A tyrosine sits in a loop of this target, with a histidine and a proline on one side and a pair of glutamates on the other, so that rings and negative charge share a short stretch of chain. The protein is NGG1p interacting factor NIF3 from Bacteriovoracales, and the binder is a 125-residue nanobody.

Target sequence: MVKLVFYIPKNEEKPVLDAIFAAGAGQIGNYINCCFKTEGFGQFMAKVGANPKIGKINELETVVEYRIETICPKSKLDDVLVALRKTHPYEEPAIDVFELYNKI

Starting nanobody: QVQLVESGGGLVQTGGSLRLSCAASGRTDSTKAMGWFRQAPGKEREFVSSIKLRTGITFYANSVKGRFTISRDNAKNTVYLQMNSLKAEDTAVYYCAALTNPYGSLLSLNYYDYWGQGTQVTVSS

The two are predicted to dock like this:
Amino acid sequence: MVKLVFYIPKNEEKPVLDAIFAAGAGQIGNYINCCFKTEGFGQFMAKVGANPKIGKINELETVVEYRIETICPKSKLDDVLVALRKTHPYEEPAIDVFELYNKI
Amino acid sequence: QVQLVESGGGLVQTGGSLRLSCAASGRTDSTKAMGWFRQAPGKEREFVSSIKLRTGITFYANSVKGRFTISRDNAKNTVYLQMNSLKAEDTAVYYCAALTNPYGSLLSLNYYDYWGQGTQVTVSS
């Protein structure tokens, strides 16, 4: 079992969740579509070498996001990651995978 | 510096088709995605379609799914919007936009760094 964590703008998550649950994430016993969502603020600042129209160089940008976490079998992880990247609206989404202690 | 030039707008009857083009020039090597937005008179600019340039993965507003197709020609630094089955509601100025932020949503105009001047699409009934 792994814990899959990713970040997504608020109100853009449903197609991504539908895709990863169909690929095998979010099953806990007889329950499906299981996840936890935390609302928060993602932030970044463009450096010299970036040329943003919005979020001027050296100005902090803030976005309302969900941090979404769900559980996934290791055997389905590759299919789940393909589904996540195929549907996620960010070019380079932040995706974290944590191996879980399953002997507890 | 990325410059974007749209072309292919015009007048078309309901049910007709148009193909928009957007040519990018300048420092295009940092561009991660390109997209189309539209603005009807008196309305907010809204998302139409976008494409990740490296992978070809596409996104569409619900109102255009099945009728519009975005595509890319990376060798020409150009994206296209094939608009089929046009409706009166599709009448707007269509803007091409480029996104360089790898953490920016392709669905939101706020993340697009560079914008074209727009091309008018008018669908007469």

All structures and binding outcomes here are predictions, with no measurements behind them. Residues are numbered sequentially along each chain, without an antibody numbering scheme. Each design is made from the best so far, the incumbent, and compared with it. The first incumbent is the starting nanobody, which cannot be placed reliably on the target.

## Design 1: K32S/S105W

Predicted affinity for the K32S/S105W variant goes down. CDR1 loses a positive charge and CDR3 gains a bulky ring, but neither this design nor the starting one has a dependable pose, so contacts cannot explain the difference. Both replacements are dropped.

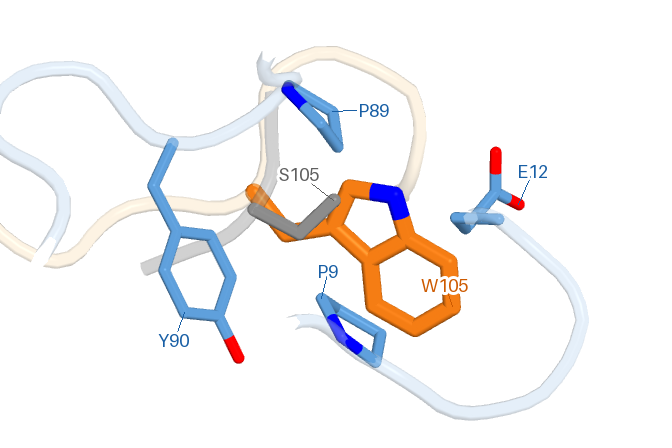
S105W near target Glu12, Pro89 and Tyr90, with the old side chain in gray, the new one in orange and target residues in blue. Only one of the repeated predictions is pictured each time, with dashes for its possible hydrogen bonds; the text goes by what most predictions agree on, which may be fewer bonds.

## Design 2: Y103R/Y111W

What happens to modelled binding with Y103R/Y111W is that it goes up, and a definite pose emerges. In CDR3, Arg103 lies against target Tyr90 and Ala94 and hydrogen-bonds to the backbone of Glu92. Binder Trp111 covers target Phe44, Ile54 and Val63, a greasy patch suited to a broad indole ring. Either replacement could be responsible, and both pass into the new incumbent.

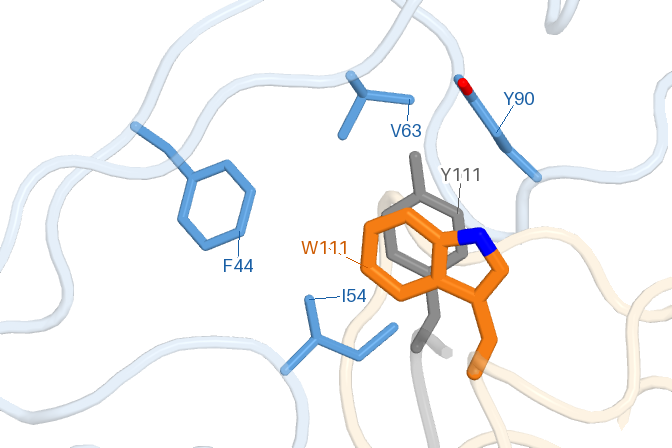
Y111W with target Phe44, Ile54, Val63 and Tyr90.

## Design 3: K52F

Introduced into CDR2, K52F gives a predicted affinity that is severely compromised. Binder Lys52 hydrogen-bonds to the backbone of target Arg85, His88 and Tyr90, where a helix gives way to a loop, and rests against Glu91. Phenylalanine has no side-chain donor for those backbone oxygens, which probably explains why the pose becomes uncertain. Lys52 stays.

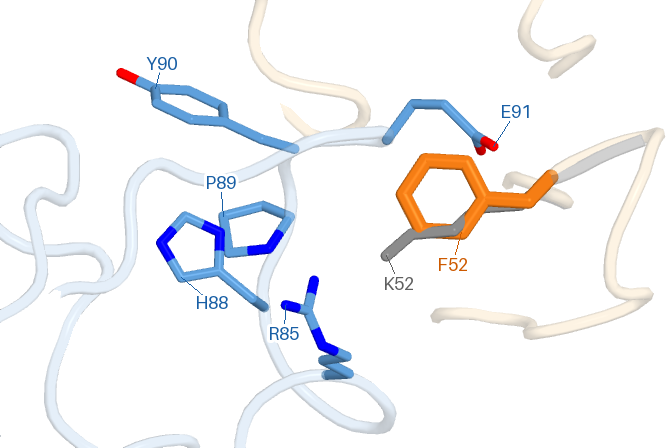
K52F laid onto the earlier pose, with target Arg85, His88, Tyr90 and Glu91.

## Design 4: Y114N

Model output for Y114N: essentially unaltered binding. Tyr114, at the end of CDR3, hydrogen-bonds to target Asn51 and leans on Lys53. Asparagine makes no lasting contact, and binder Asp113 also slips off target Lys53. These interactions seem to be worth little, and the incumbent is kept.

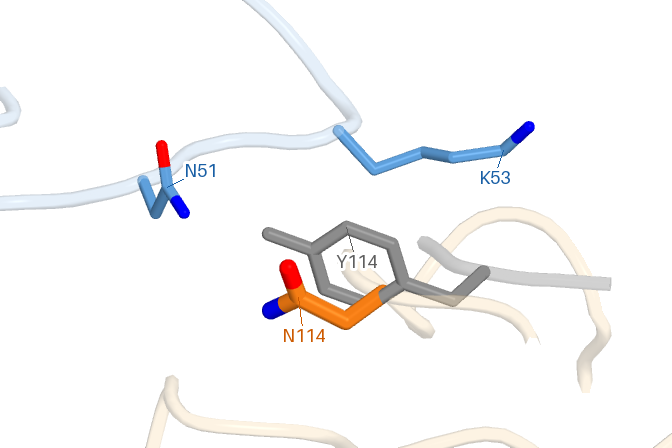
Y114N beside target Asn51 and Lys53.

## Design 5: F59Y/L107F

Predicted affinity for the F59Y/L107F variant falls sharply. In the incumbent, Phe59 of CDR2 sits against target Thr87, His88 and Pro89, while Leu107 of CDR3 meets target Glu12 and Pro89. With both enlarged, no reliable pose remains. Crowding around the proline is plausible, though neither replacement can be singled out, and both are discarded.

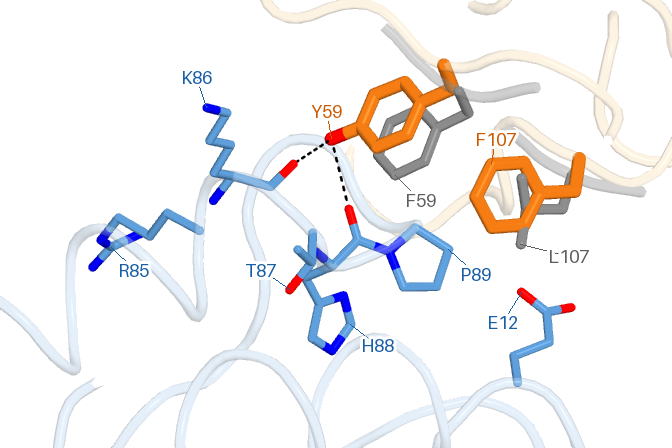
F59Y/L107F with target Glu12, Thr87, His88 and Pro89.

## Design 6: G104K/S105Y

With G104K/S105Y, computed binding goes far down. In the incumbent's CDR3, Gly104 only grazes target Pro89 and Tyr90, while Ser105 hydrogen-bonds to target Glu12 and nestles against Tyr90. The variant cannot be placed with confidence. Tyrosine keeps a hydroxyl but holds it much farther out than serine does, perhaps too far for the same bond. Neither replacement is kept.

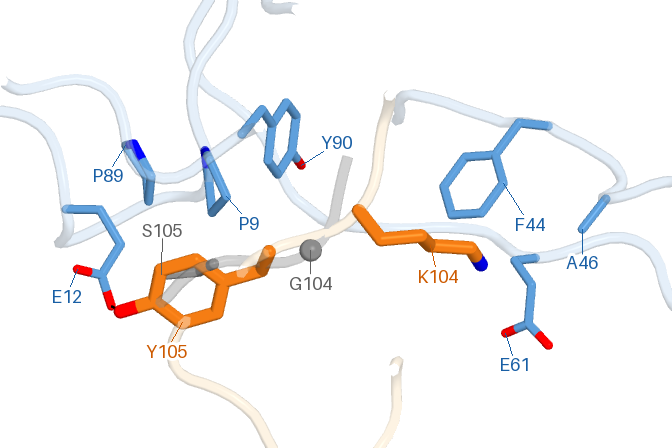
G104K/S105Y among target Glu12, Phe44, Glu61, Pro89 and Tyr90.

## Design 7: F59D/Y114R

Introduced together, F59D/Y114R give a lower expected affinity. Binder Asp59 loses the ring's packing against target Thr87, His88 and Pro89, and binder Arg114 holds neither target Asn51 nor Lys53. Since Y114N sheds those latter contacts at little cost, the missing phenylalanine is the likelier cause. The incumbent stands.

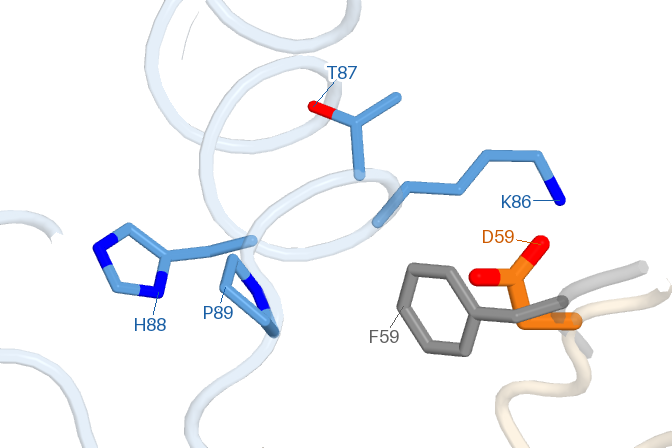
F59D facing target Lys86, Thr87, His88 and Pro89.

## Design 8: P102H

Model output for P102H: impaired binding. Pro102 in CDR3 fits against target Glu91 and Glu92 and pairs with them through main-chain hydrogen bonds. With histidine, the pose is no longer well defined. Proline restricts its own backbone, so it may hold the loop in the shape this pairing needs. It is retained.

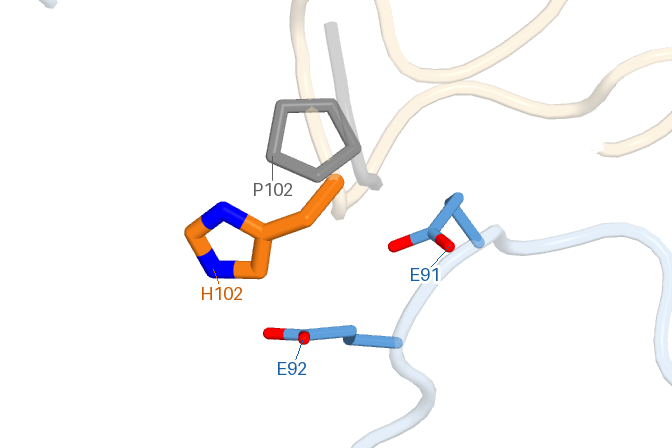
P102H next to target Glu91 and Glu92.

## Design 9: I57S

Predicted affinity for the I57S variant goes up. Ile57 in CDR2 presses on target Lys86, whereas serine hardly reaches it, so the contacts do not explain the gain. A small polar residue may simply be more comfortable beside a charged side chain. Ser57 joins the incumbent.

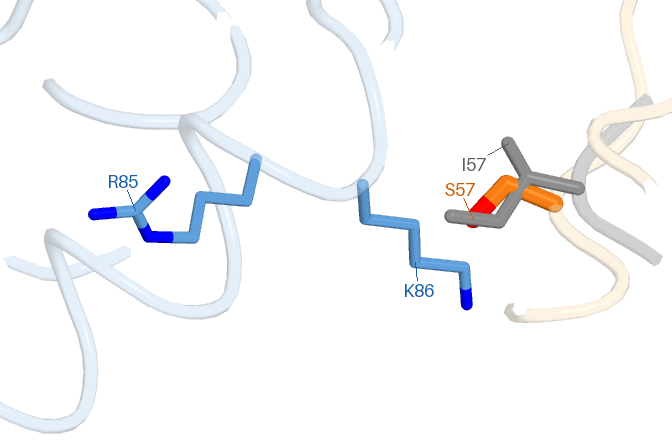
I57S beside target Arg85 and Lys86.

## Design 10: G104A/S105I

What happens to predicted binding with G104A/S105I is that it drops steeply. Alanine adds only a methyl where binder Gly104 skims target Pro89 and Tyr90, while isoleucine removes the hydroxyl that binder Ser105 offers to target Glu12. No trustworthy pose survives. Suspicion falls on the lost serine, although this pair does not isolate it, and both replacements are rejected.

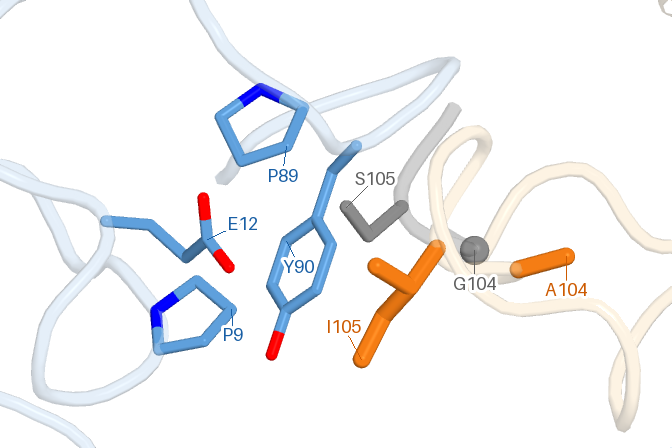
G104A/S105I with target Pro9, Glu12, Pro89 and Tyr90.

## Design 11: D113E

Introduced into CDR3, D113E gives a computed affinity that is roughly conserved. Binder Asp113 just brushes target Lys53, and the longer glutamate settles against both Asn51 and Lys53. Binder Ser57 also closes in on target Lys86. The extra contact brings no clear benefit, so Asp113 stays.

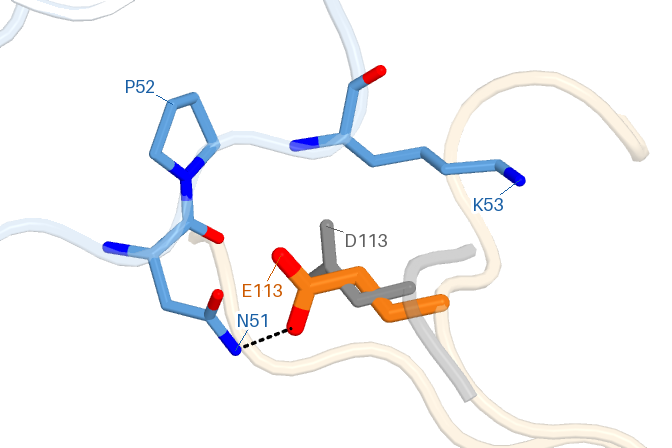
D113E alongside target Asn51, Pro52 and Lys53.

## Design 12: K32R/G104T

Model output for K32R/G104T: greatly improved binding. Lys32 in CDR1 merely rests on target Glu91. Arginine keeps that contact and forms salt bridges with Glu91 and Glu92, a job that suits its wide guanidinium group. Binder Thr104 reaches target Phe44, where glycine only skirted Pro89 and Tyr90.

Elsewhere, binder Leu106 gains packing against target Tyr90, and binder Trp111 against target Glu61. The credit cannot be divided, and both replacements enter the incumbent. Position 104 evidently has room for a side chain, which points further toward Ser105 in designs 6 and 10.

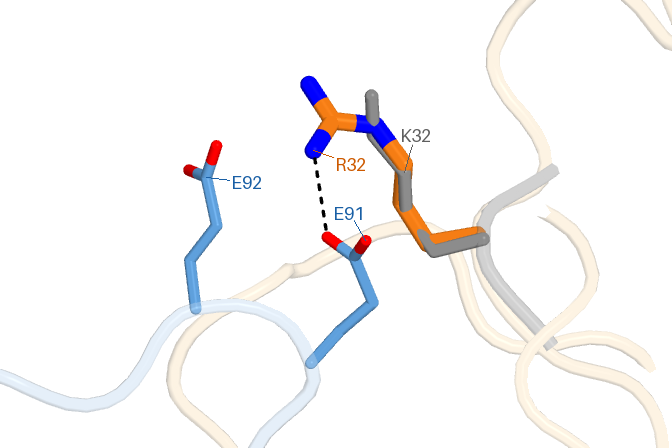
K32R with target Glu91 and Glu92.

## Design 13: L106A/Y114F

Predicted affinity for the L106A/Y114F variant declines. Binder Ala106 keeps leucine's main-chain hydrogen bond to target Pro89 but loses its packing against Tyr90. Binder Tyr114, by now resting on target Pro52, becomes a phenylalanine that scarcely meets Asn51. The salt bridge from binder Arg32 to target Glu91 also disappears. Trimming the leucine may loosen its surroundings, but that is not tested alone. Neither replacement is adopted.

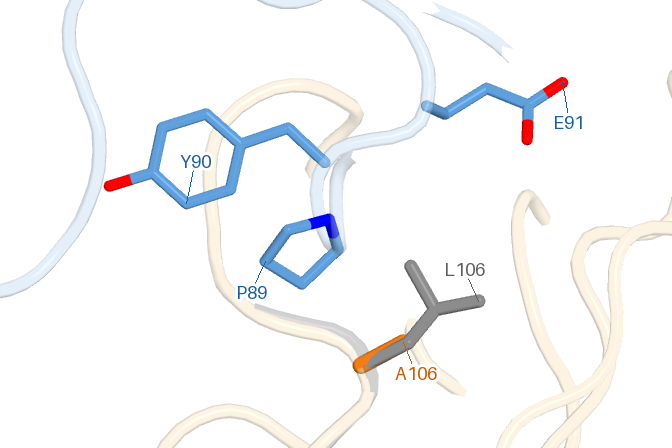
L106A near target Pro89, Tyr90 and Glu91.

## Design 14: S57I/F59W

With S57I/F59W, modelled binding goes down a long way. Binder Ile57 regains its contact with target Lys86, but binder Trp59 holds only target Thr87, giving up His88 and Pro89. Binder Leu106 also comes away from target Tyr90. Undoing the favorable I57S probably costs something, and tryptophan seems a poor fit for phenylalanine's place. The incumbent is unchanged.

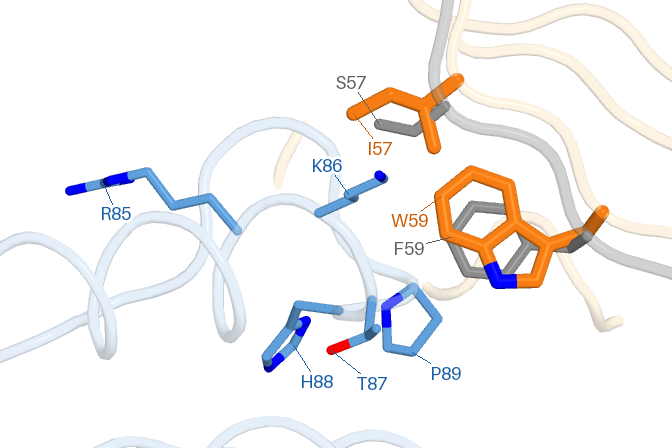
S57I/F59W with target Lys86, Thr87, His88 and Pro89.

## Design 15: R103Y

Introduced into the binder, R103Y leaves predicted affinity about where it was. In this incumbent, Arg103 hydrogen-bonds to the backbone of target Glu92, and the restored tyrosine lies against that residue instead. This hints that Trp111 drives the gain in design 2, though the surrounding sequence has since changed. Arg103 remains.

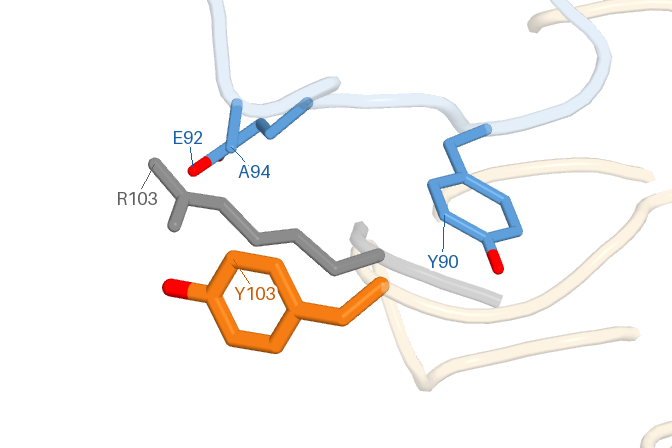
R103Y near target Tyr90, Glu92 and Ala94.

## Design 16: T100V/P102L

Model output for T100V/P102L: heavily impaired binding. In the incumbent's CDR3, Thr100 touches target Pro52 and Pro102 pairs with the backbone of target Glu91 and Glu92. The variant has no convincing pose. Valine is close to threonine in shape, and P102H alone also unsettles the pose, so losing proline is the stronger suspect. Both replacements are set aside.

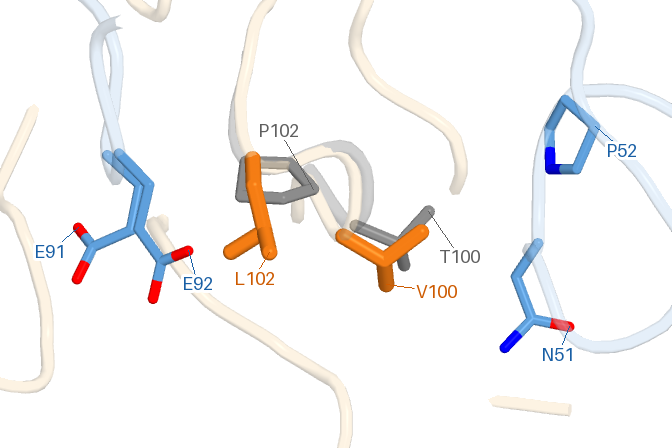
T100V/P102L with target Asn51, Pro52, Glu91 and Glu92.

## Design 17: T100L

Predicted affinity for the T100L variant stays about the same. Leucine trades threonine's contact with target Pro52 for one with Asn51. Binder position 100 apparently needs no hydroxyl, which supports blaming the proline replacement in design 16. With no clear gain, the incumbent keeps Thr100.

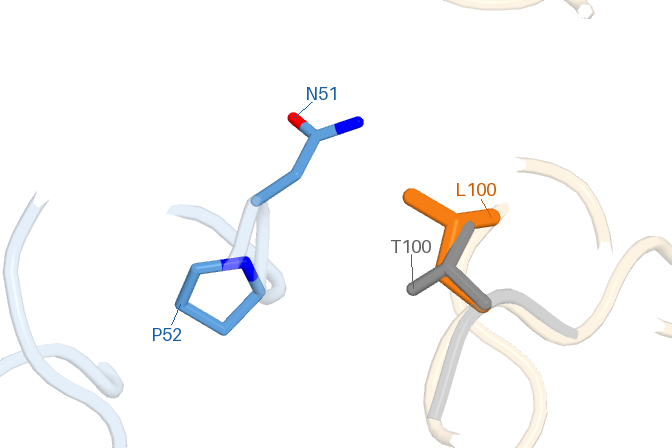
T100L beside target Asn51 and Pro52.

## Design 18: S105R

What happens to expected binding with S105R is that it plunges. Arginine might look like a natural partner for target Glu12, which accepts a hydrogen bond from binder Ser105, yet the variant finds no settled pose. Every larger residue tried here appears in a losing design, and this one acts alone, suggesting that space matters more than charge. Ser105 stays.

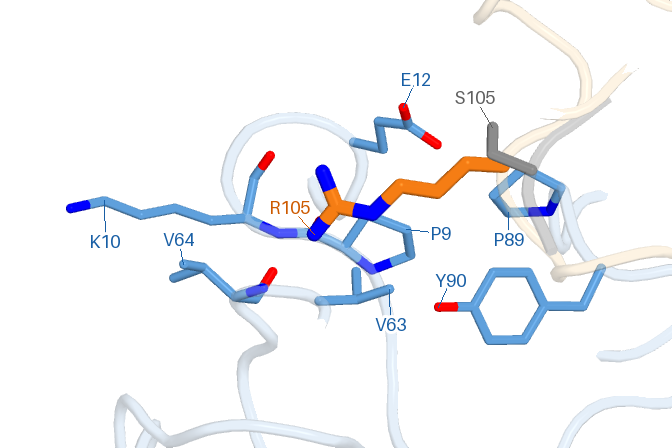
S105R laid onto the earlier pose, with target Pro9, Glu12, Val63 and Tyr90.

## Design 19: R32Y

Introduced into CDR1, R32Y gives a modelled affinity that is badly compromised. Neutral tyrosine cannot reproduce the salt bridges from binder Arg32 to target Glu91 and Glu92, and the pose becomes unreliable. Positive charge probably matters here, so Arg32 is kept.

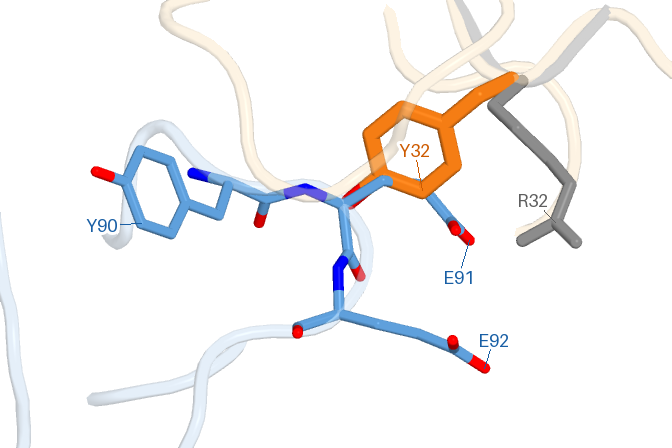
R32Y laid onto the earlier pose, with target Tyr90, Glu91 and Glu92.

## What the predictions favor

The best overall is design 12, which carries K32R/I57S/Y103R/G104T/Y111W. It has a confidently modelled interface and is predicted to bind far better than the starting nanobody.

Final sequence: QVQLVESGGGLVQTGGSLRLSCAASGRTDSTRAMGWFRQAPGKEREFVSSIKLRTGSTFYANSVKGRFTISRDNAKNTVYLQMNSLKAEDTAVYYCAALTNPRTSLLSLNWYDYWGQGTQVTVSS

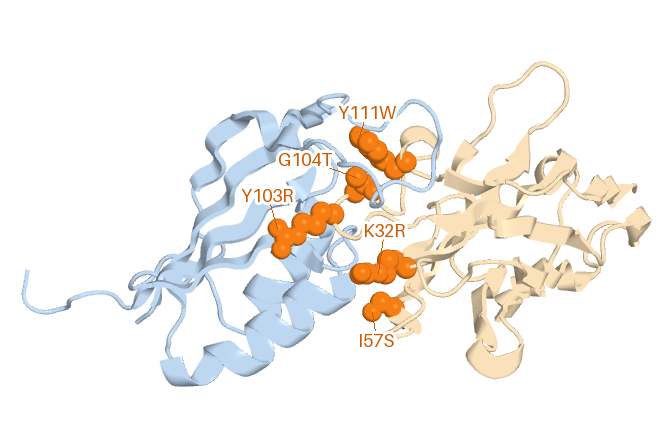
The whole final complex, with the target in pale blue, the binder in pale orange and side chains that differ from the start as orange spheres.

The predictions favor a binder that surrounds the target's stretch from Arg85 to Glu92. Positive side chains supply much of the polar contact: binder Arg32 bridges to target Glu91 and Glu92, binder Lys52 donates hydrogen bonds to the target backbone, and binder Arg54, never varied, adds a salt bridge to target Glu91. In CDR3, they favor proline at 102 for backbone pairing and a small serine at 105 for target Glu12.

Nonpolar packing completes the interface. Binder Phe59 and Leu107 meet target Pro89, binder Leu106 lies on target Tyr90, and binder Thr104 and Trp111 cover target Phe44, with the tryptophan extending to Glu61 and Val63. Serine is preferred to isoleucine at binder position 57, while 100, 103, 113 and 114 each tolerate the replacement tried there alone.

The changes to avoid, on these predictions, are removing the binder's positive charge at 32 or 52, replacing Pro102 and enlarging Ser105. Altering Phe59, shortening Leu106 and enlarging Leu107 also look unfavorable, although that evidence comes only from paired replacements.